# Side-chain swaps in a nanobody against a Bacteroides PglD-domain protein

The target, a PglD N-terminal domain-containing protein from Bacteroides: MYQRSRKSMGEAKTALIGSGDFAEQVADLGRESEIEVVGMFDGNRPKGSLVAGIPVLGNDDDVEPMFKDGVFDAIFICIGYARFDLKQKLYERFVGKVPMATIIHPTAVINPSARIGQNVLISECAIISKDCIIEDNVSIMPAALLSHEAHIGKHCFIAGRTAMAGKVTIGERSFIGLNSSIRDHVTIGHDATVGMGSVVTKDVADFDTVFGNPAKSRNKTRNDMNNNVLNNLTLGG

The starting binder, a 115-residue nanobody: QLQLVESGGGLVQAGGSMRLSCAASRNVALFYSGWHRQAPGKQRELVAKIWIGLKDYADSVKGRFTISRDNTKNTVYLQMNSLKVEDTAVYYCAAAESWFKEPYWGQGTQVTVSS

The predicted pose of the binder on its target:
């Protein structure tokens, strides 16, 4: 049994890495969660400028010194699904050096047995069932359902209304498209892409892209498929 | 880099109440925090945990113990009610940056429940 809570006084001061649309979404969600967003880091914006009322504190090189000076308690890396390489690179730069927040919307339903890493986003009405493992730097978008014993590898993006049955495993840096369904015991490899609305009934190889009902391989990598298809998924980024 | 100091232990009669406190040297609002206990001759066991408002308890203490925290004081609490002799143990505070990281531990505080 678990209890959800609303924001309370004394929440962890959190600085966002990035200031684009996903960062604004995260900041908005943070107003209802266990964090206080105190700033953003983005080298492409003037220091001191405001994004959605939140000050830009500097660029990535400023993160560790300012953490050491006590400006914030944790960071959150706001890289969505357009640049998995950058998402991973920023995580690797800061892991072990600066604590990373995990941000959970209060409407999410999370079984207390779930094991959840750092820099994880769990959005509105998501359901995380018994004994799920969600590794670091995973984004779980609104209304996703992870059934019992799902295992989501680092840096994954699970788009909204994804429904996965029990004991699904998803490798690192994989994208699961909006409104996909995944059969129990399926293994999805690393760097894999599941197109929106797919019904996945068989394992998906590393680097592969699948679409359809039943989902079938396109024999192409994510880079081969062009980000335009994925950009029609308007979640977080 | 994180220091944890427990307090509040001692002697209490069965049926009584006691509150343990765990003072952290920095903000732990985002940490997996919890209480473990070790009775004589037994292995250390999880009693209660708290993470971002999510709480879970060992079956043996459900309905009797409540974990909470005050982030303005960097303190995690364990309220223990309806204490039983079998609750006698050294109680340890633990906190970790994530589920997958090695926790920091306090020194422990003795709780003794007499019949």
């Amino acid at each position: 049994m678990y209890q959800r809570s609303r924001k309370s006084m004394g929440e962890a001061k959190t600085a966002l890495i990035g200031s684009g649309d996903f960062a604004e979404q995260v900041a908005d969600l943070g107003r209802e969660s266990e964090i206080e967003v105190v700033g953003m880091f983005d080298g492409n914006r003037p220091k001191g400028s405001l994004v959605a009322g939140i000050p830009v504190l500097g660029n990535d090189d400023d993160v560790e010194p300012m953490f050491k000076d006590g400006v914030f308690d944790a960071i959150f890396i706001c890289i969505g699904y357009a640049r998995f390489d950058l998402k991973q690179k920023l995580y690797e730069r800061f892991v072990g050096k600066v604590p990373m927040a995990t941000i959970i919307h209060p409407t999410a339903v999370i079984n207390p047995s779930a094991r959840i890493g750092q820099n994880v986003l769990i959005s509105e009405c998501a359901i995380i069932s018994k004994d799920c493992i969600i590794e670091d730097n995973v984004s779980i978008m609104p209304a996703a359902l992870l059934s019992h014993e799902a295992h989501i590898g680092k840096h994954c993006f699970i788009a909204g209304r994804t429904a996965m049955a029990g004991k699904v495993t998803i490798g690192e840096r994989s994208f699961i498209g909006l409104n996909s369904s995944i059969r129990d015991h399926v293994t999805i490899g690393h760097d894999a892409t599941v197109g929106m609305g797919s019904v996945v009934t068989k394992d998906v190889a590393d680097f592969d892209t699948v679409f359809g009902n039943p989902a079938k391989s396109r024999n192409k990598t994510r880079n081969d498929m062009n980000n335009n298809v994925l950009n029609n998924l308007t979640l977080g980024g | 880099q994180l220091q944890l100091v427990e307090s509040g232990g001692g002697l209490v009669q069965a049926g009584g109440s006691m509150r343990l406190s765990c003072a952290a040297s920095r903000n732990v609002a985002l940490f997996y925090s919890g209480w473990h206990r070790q009775a004589p001759g037994k292995q250390r066991e999880l009693v209660a945990k708290i993470w971002i408002g999510l709480k879970d308890y060992a079956d043996s203490v459900k309905g009797r113990f409540t974990i909470s925290r005050d982030n303005t004081k960097n303190t995690v609490y364990l309220q223990m009610n309806s204490l039983k002799v079998e609750d006698t143990a050294v109680y340890y505070c633990a906190a970790a940056e994530s589920w997958f990281k090695e926790p920091y531990w306090g020194q422990g505080t003795q709780v003794t429940v007499s019949s």

The site consists mostly of target loops, which offer exposed backbone, hydrophobic side chains such as Ile104, Ile110 and Ile116, and charged ones such as Glu34 and Arg115. The binder's first antigen-binding loop, CDR1, lies against target Gly10, Ala12 and Ala101 and reaches Ile116. CDR2 spans the surface from target Glu34 to Pro112, while CDR3 covers target Arg115 through Gln118.

Residues are numbered sequentially along each chain, not by an antibody scheme. All structures and binding changes here are computational predictions, not experimental observations. Each candidate is made from and compared with the working design, the best one so far.

## 1. L54I

Binder Leu54, in CDR2, rests against target Ile110. What L54I produces is essentially unaltered predicted binding. Isoleucine keeps that contact and also reaches target Pro112, but moving the side chain's branch point seems to bring little alone. The starting sequence remains the working design.

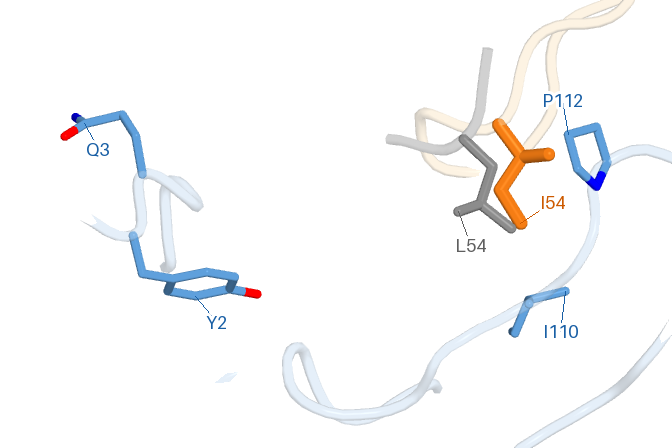
L54I beside target Ile110 and Pro112, with the old side chain gray, the new one orange and target residues blue. Only one of the repeated predictions is pictured each time, with dashes for its possible hydrogen bonds; some don't hold up in repeat predictions, and the text doesn't count them.

## 2. N27F

In CDR1, binder Asn27 hydrogen-bonds to the backbone of target Gly10 and touches Asp73. N27F appears to have no real effect on predicted binding and is set aside. The ring lies against target Ala12 and Asp73, while binder Tyr32 and Phe100 gain packing with target Ile116 and Ile134, respectively. The added packing may just offset the lost hydrogen bond.

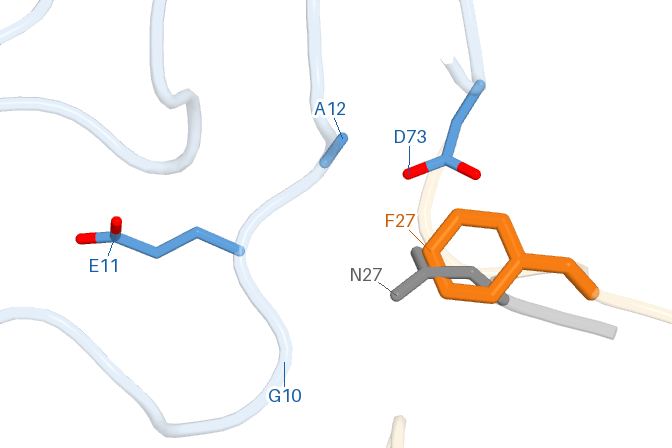
N27F near target Gly10, Ala12 and Asp73.

## 3. A29S and L30N

Binder Ala29 grazes target Gly10 and Ala12, and its CDR1 neighbor Leu30 sits against target Ala12 and Ala101. A29S and L30N, when placed in the working design, leave computed binding about where it was, and neither is kept. Ser29 hydrogen-bonds to the backbone of target Ala12, whereas Asn30 only skims the surface around target Ala101. A gain and a loss may be cancelling.

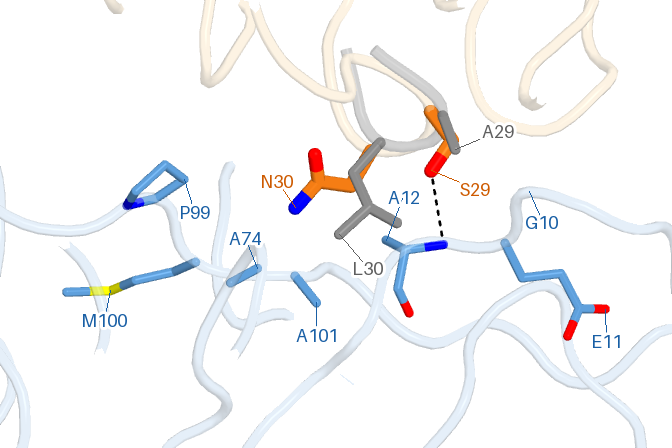
A29S and L30N with target Gly10, Ala12, Ala74 and Ala101.

## 4. L30T and L54I

Binder Leu30 contacts target Ala12 and Ala101, and binder Leu54 contacts target Ile110. Swap in L30T and L54I and the nanobody ends up a stronger predicted binder. Both enter the working design.

Thr30 retains the contact with target Ala101, and Ile54 meets target Ile110 and Pro112. Since L54I alone changes little, the gain probably depends on L30T, by itself or together with Ile54. A short, branched side chain may fit better here, though the contacts do not show why.

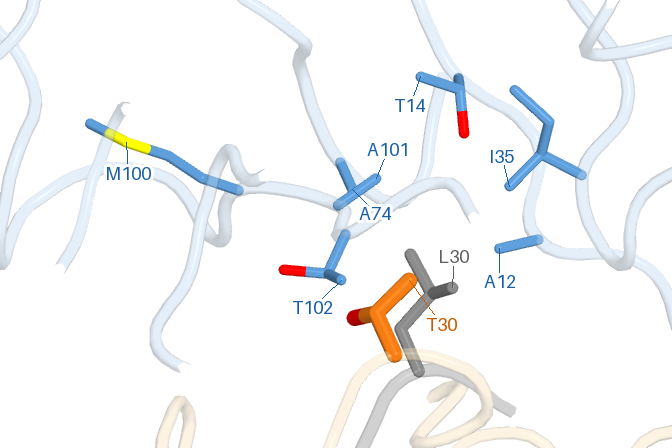
L30T among target Ala12, Ile35, Ala74 and Ala101.

## 5. R26H and I54V

Binder Arg26, in CDR1, brushes target Phe67 and Asp73, while binder Ile54 lies on target Ile110 and Pro112. What R26H and I54V produce is weaker predicted binding, so both are dropped. Neither new residue keeps a steady hold on the target. Both are shorter and may fall out of reach, but their effects cannot be separated.

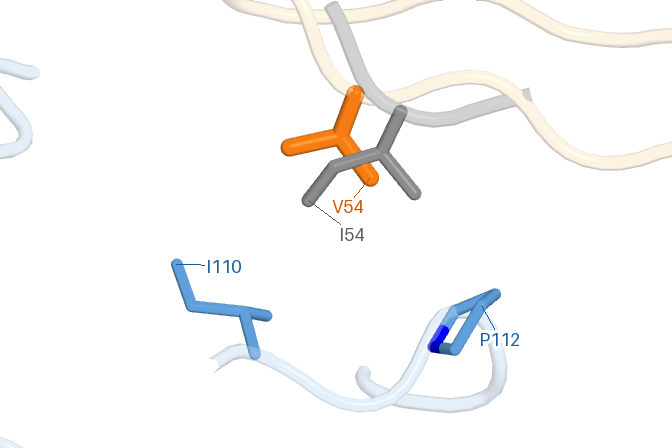
I54V beside target Ile110 and Pro112.

## 6. Y32F and S98N

Binder Tyr32, in CDR1, touches target Ile116 and hydrogen-bonds to its backbone. Binder Ser98, in CDR3, fits against target Gly117 and Gln118. Together, Y32F and S98N appear to impair predicted binding severely and are discarded. The binder can no longer be placed reliably on the target. Losing the tyrosine hydroxyl, crowding position 98, or both could be responsible.

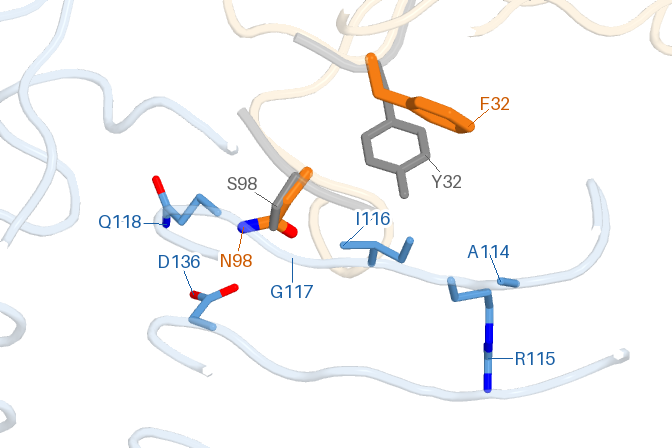
Y32F and S98N with target Ala114 through Gln118 and Asp136.

## 7. A29N and I54T

Binder Ala29 now rests on target Ala12, and binder Ile54 on target Ile110 and Pro112. A29N and I54T, placed in the working design, shift computed binding sharply for the worse and are not kept. No dependable binding geometry emerges. Both swaps put polar groups against nonpolar surface, a plausible cost that cannot be assigned to either alone.

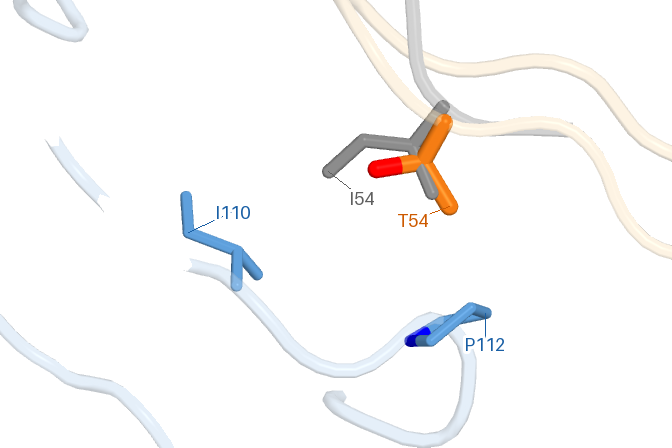
I54T, laid onto the earlier design's pose, beside target Ile110 and Pro112.

## 8. K55D and S98A

Binder Lys55, in CDR2, only just reaches target Pro112, while binder Ser98 contacts target Gly117 and Gln118. With K55D and S98A swapped in, the nanobody ends up a weaker predicted binder, and the working design stands.

Asp55 forms a salt bridge with target Lys7, and binder Ile50 and Arg69 also engage that N-terminal stretch. However, Ala98 merely grazes target Gln118, binder Phe100 loses target Arg115 and Ile133, and binder Thr72 loses target Met9. The loosening of CDR3 may outweigh the new contacts, though either swap could contribute.

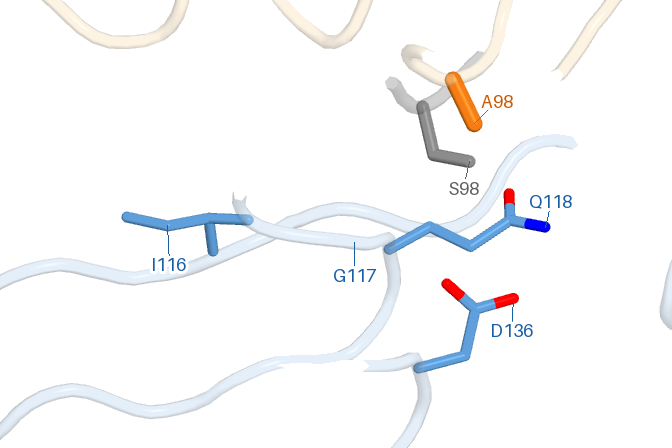
S98A near target Gly117, Gln118 and Asp136.

## 9. N27Y

Binder Asn27 leans on target Asp73. What N27Y produces is far weaker predicted binding, and it is rejected. The modelled complex is too uncertain to supply contacts. Phenylalanine is tolerated here in candidate 2, so ring size alone is an unlikely cause; the extra hydroxyl or the changed working design may matter.

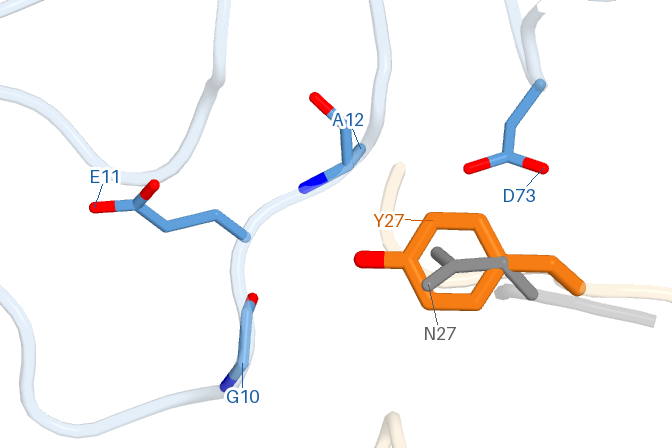
N27Y near target Gly10, Ala12 and Asp73.

## 10. W99Y

In CDR3, binder Trp99 lies against target Arg115. W99Y appears to make little difference to computed binding, so tryptophan stays. Tyrosine makes the same contact, suggesting that either aromatic face can support the arginine side chain.

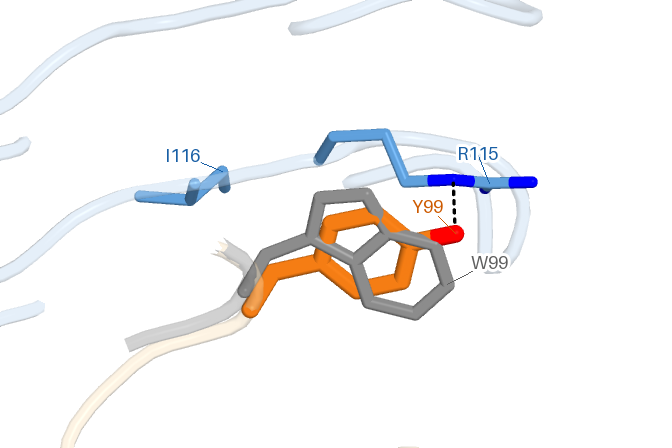
W99Y beside target Arg115 and Ile116.

## 11. I52H

Binder Ile52, in CDR2, currently touches target Ile104. I52H, when placed in the working design, shifts predicted binding strongly for the better and is carried forward.

His52 preserves that packing and adds a hydrogen bond to the backbone of target Thr102. Binder Phe100 also gains contact with target Ile116. Histidine probably suits this spot because its ring can cover a hydrophobic neighbor while a ring nitrogen pairs with exposed backbone.

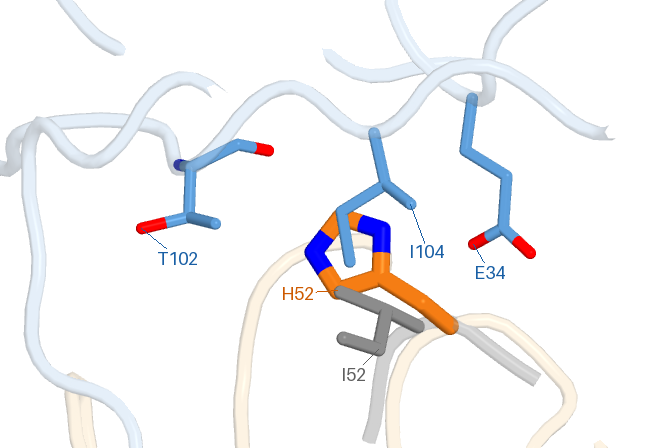
I52H with target Glu34, Thr102 and Ile104.

## 12. K55R

Binder Lys55 makes only glancing contact with target Pro112. Swap in K55R and the candidate is predicted to bind much like the working design, which keeps lysine. Arginine is just as peripheral, which probably explains the lack of change.

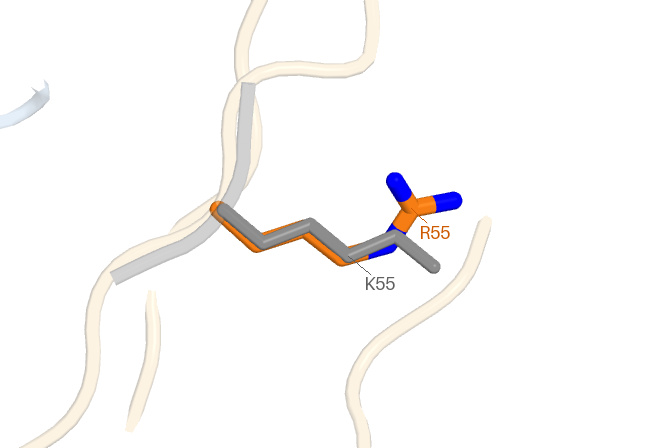
K55R, with no target residue close enough to be drawn.

## 13. S98H

Binder Ser98 sits against target Gly117 and Gln118. What S98H produces is weaker computed binding, so serine remains. His98 still touches target Gln118 and hydrogen-bonds to Asp136, but binder Phe100 loses target Arg115, Ile116 and Gly117. The larger residue may displace CDR3, costing more than the new bond and some added packing elsewhere return.

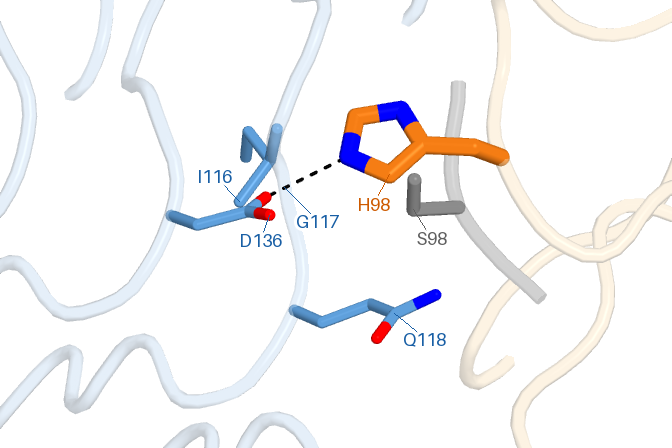
S98H near target Gly117, Gln118 and Asp136.

## 14. H52P

Binder His52 bonds to the backbone of target Thr102 and rests on Ile104. H52P appears to impair predicted binding greatly and is discarded. Proline scarcely reaches either residue. Binder Trp51 also loses target Ile104 and Ile116, and the hydrogen bond to target Gly10 passes from binder Asn27 to Asn71. Proline cannot donate a hydrogen bond, and its constrained backbone may distort CDR2.

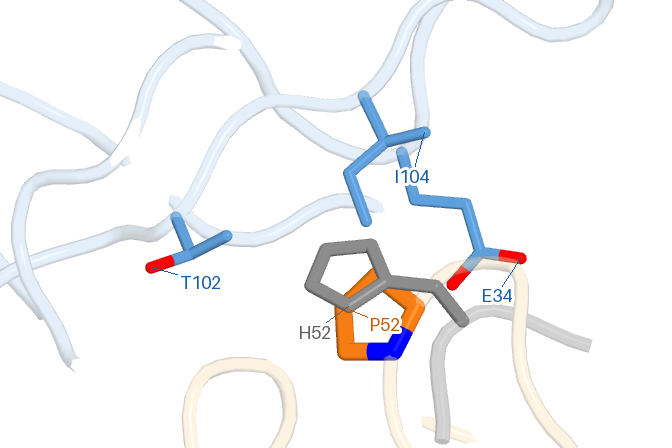
H52P with target Glu34, Thr102 and Ile104.

## 15. W51F

Binder Trp51, in CDR2, covers target Thr102, Ile104 and Ile116. Placed in the working design, W51F shifts modelled binding favorably and is retained. Phenylalanine covers the same residues, and binder Lys49 gains a hydrogen bond to the backbone of target Pro112. The smaller ring may let the loop settle more comfortably on this largely hydrophobic patch.

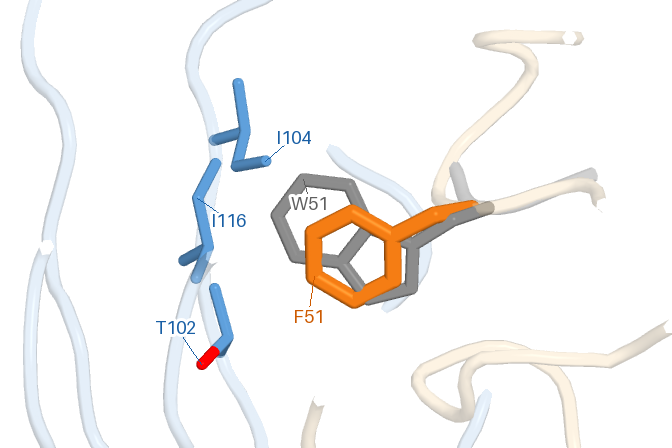
W51F against target Thr102, Ile104 and Ile116.

## 16. Y32F

Binder Tyr32 now hydrogen-bonds to the target backbone at Ala114 and Ile116. Swap in Y32F alone and the nanobody ends up a weaker predicted binder, so tyrosine stays. Phe32 touches target Ile116 but makes neither bond, which points to the hydroxyl as the useful feature. The larger loss in candidate 6 hints that S98N also hurts, although the surrounding sequence differs.

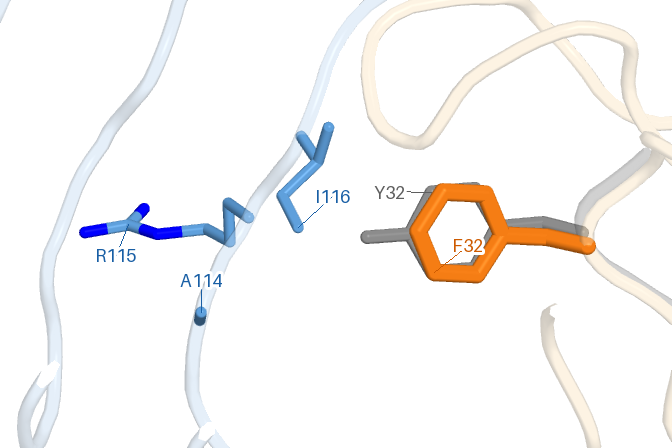
Y32F beside target Ala114, Arg115 and Ile116.

## 17. G53R

Binder Gly53, in CDR2, has only faint contact with target Glu34. What G53R produces is tighter predicted binding, and it joins the working design.

Arg53 forms a salt bridge with target Glu34 and lies against Pro106, while binder His52 gains packing and a hydrogen bond with the same glutamate. In exchange, binder Arg69 gives up its own salt bridge to target Glu34, and binder Phe31 loses target Pro99. Engaging the glutamate from CDR2 seems worth these losses.

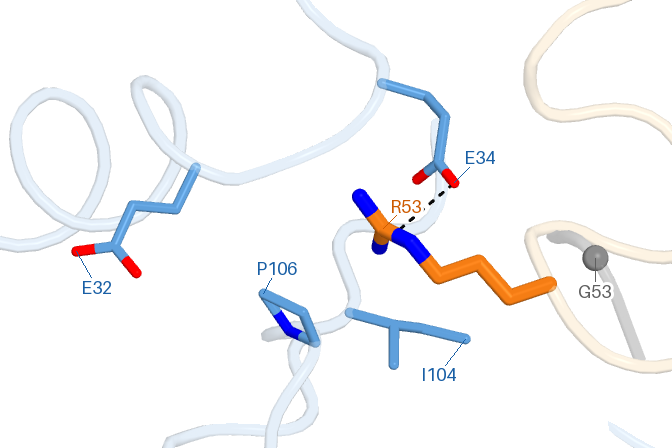
G53R with target Glu32, Glu34, Ile104 and Pro106.

## The resulting design

The best design overall carries L30T, W51F, I52H, G53R and L54I: QLQLVESGGGLVQAGGSMRLSCAASRNVATFYSGWHRQAPGKQRELVAKIFHRIKDYADSVKGRFTISRDNTKNTVYLQMNSLKVEDTAVYYCAAAESWFKEPYWGQGTQVTVSS

It is predicted to bind far better than the starting nanobody, and its interface is modelled with confidence.

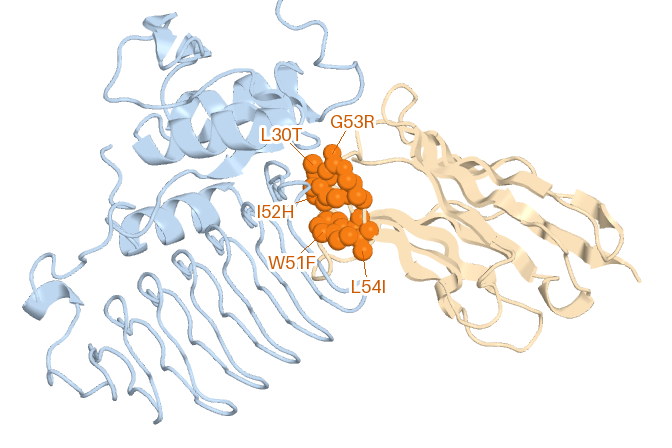
The final complex, with the target pale blue, the binder pale orange and side chains that differ from the start as orange spheres.

## What this target wants from a binder

The predictions favor a CDR2 that combines packing with well-placed polar groups. Binder Phe51 covers the patch around target Ile104 and Ile116, His52 bonds to the backbone of target Thr102, and Arg53 pairs with target Glu34. Binder position 54 suits isoleucine or leucine, both long enough to reach target Ile110.

In the binder's other loops, the predictions favor compact Thr30, the backbone-binding hydroxyl of Tyr32, small Ser98, and tryptophan or tyrosine at 99. Binder Phe100 is never swapped, but its packing around target Arg115 is lost in some weaker candidates and seems worth protecting.

The predictions disfavor tyrosine at binder position 27, phenylalanine at 32, proline at 52 and histidine at 98. Smaller or polar residues at 54 are also suspect, though they appear only in paired swaps. Overall, a new polar contact is expected to help most when the packing at binder positions 51 and 100 survives.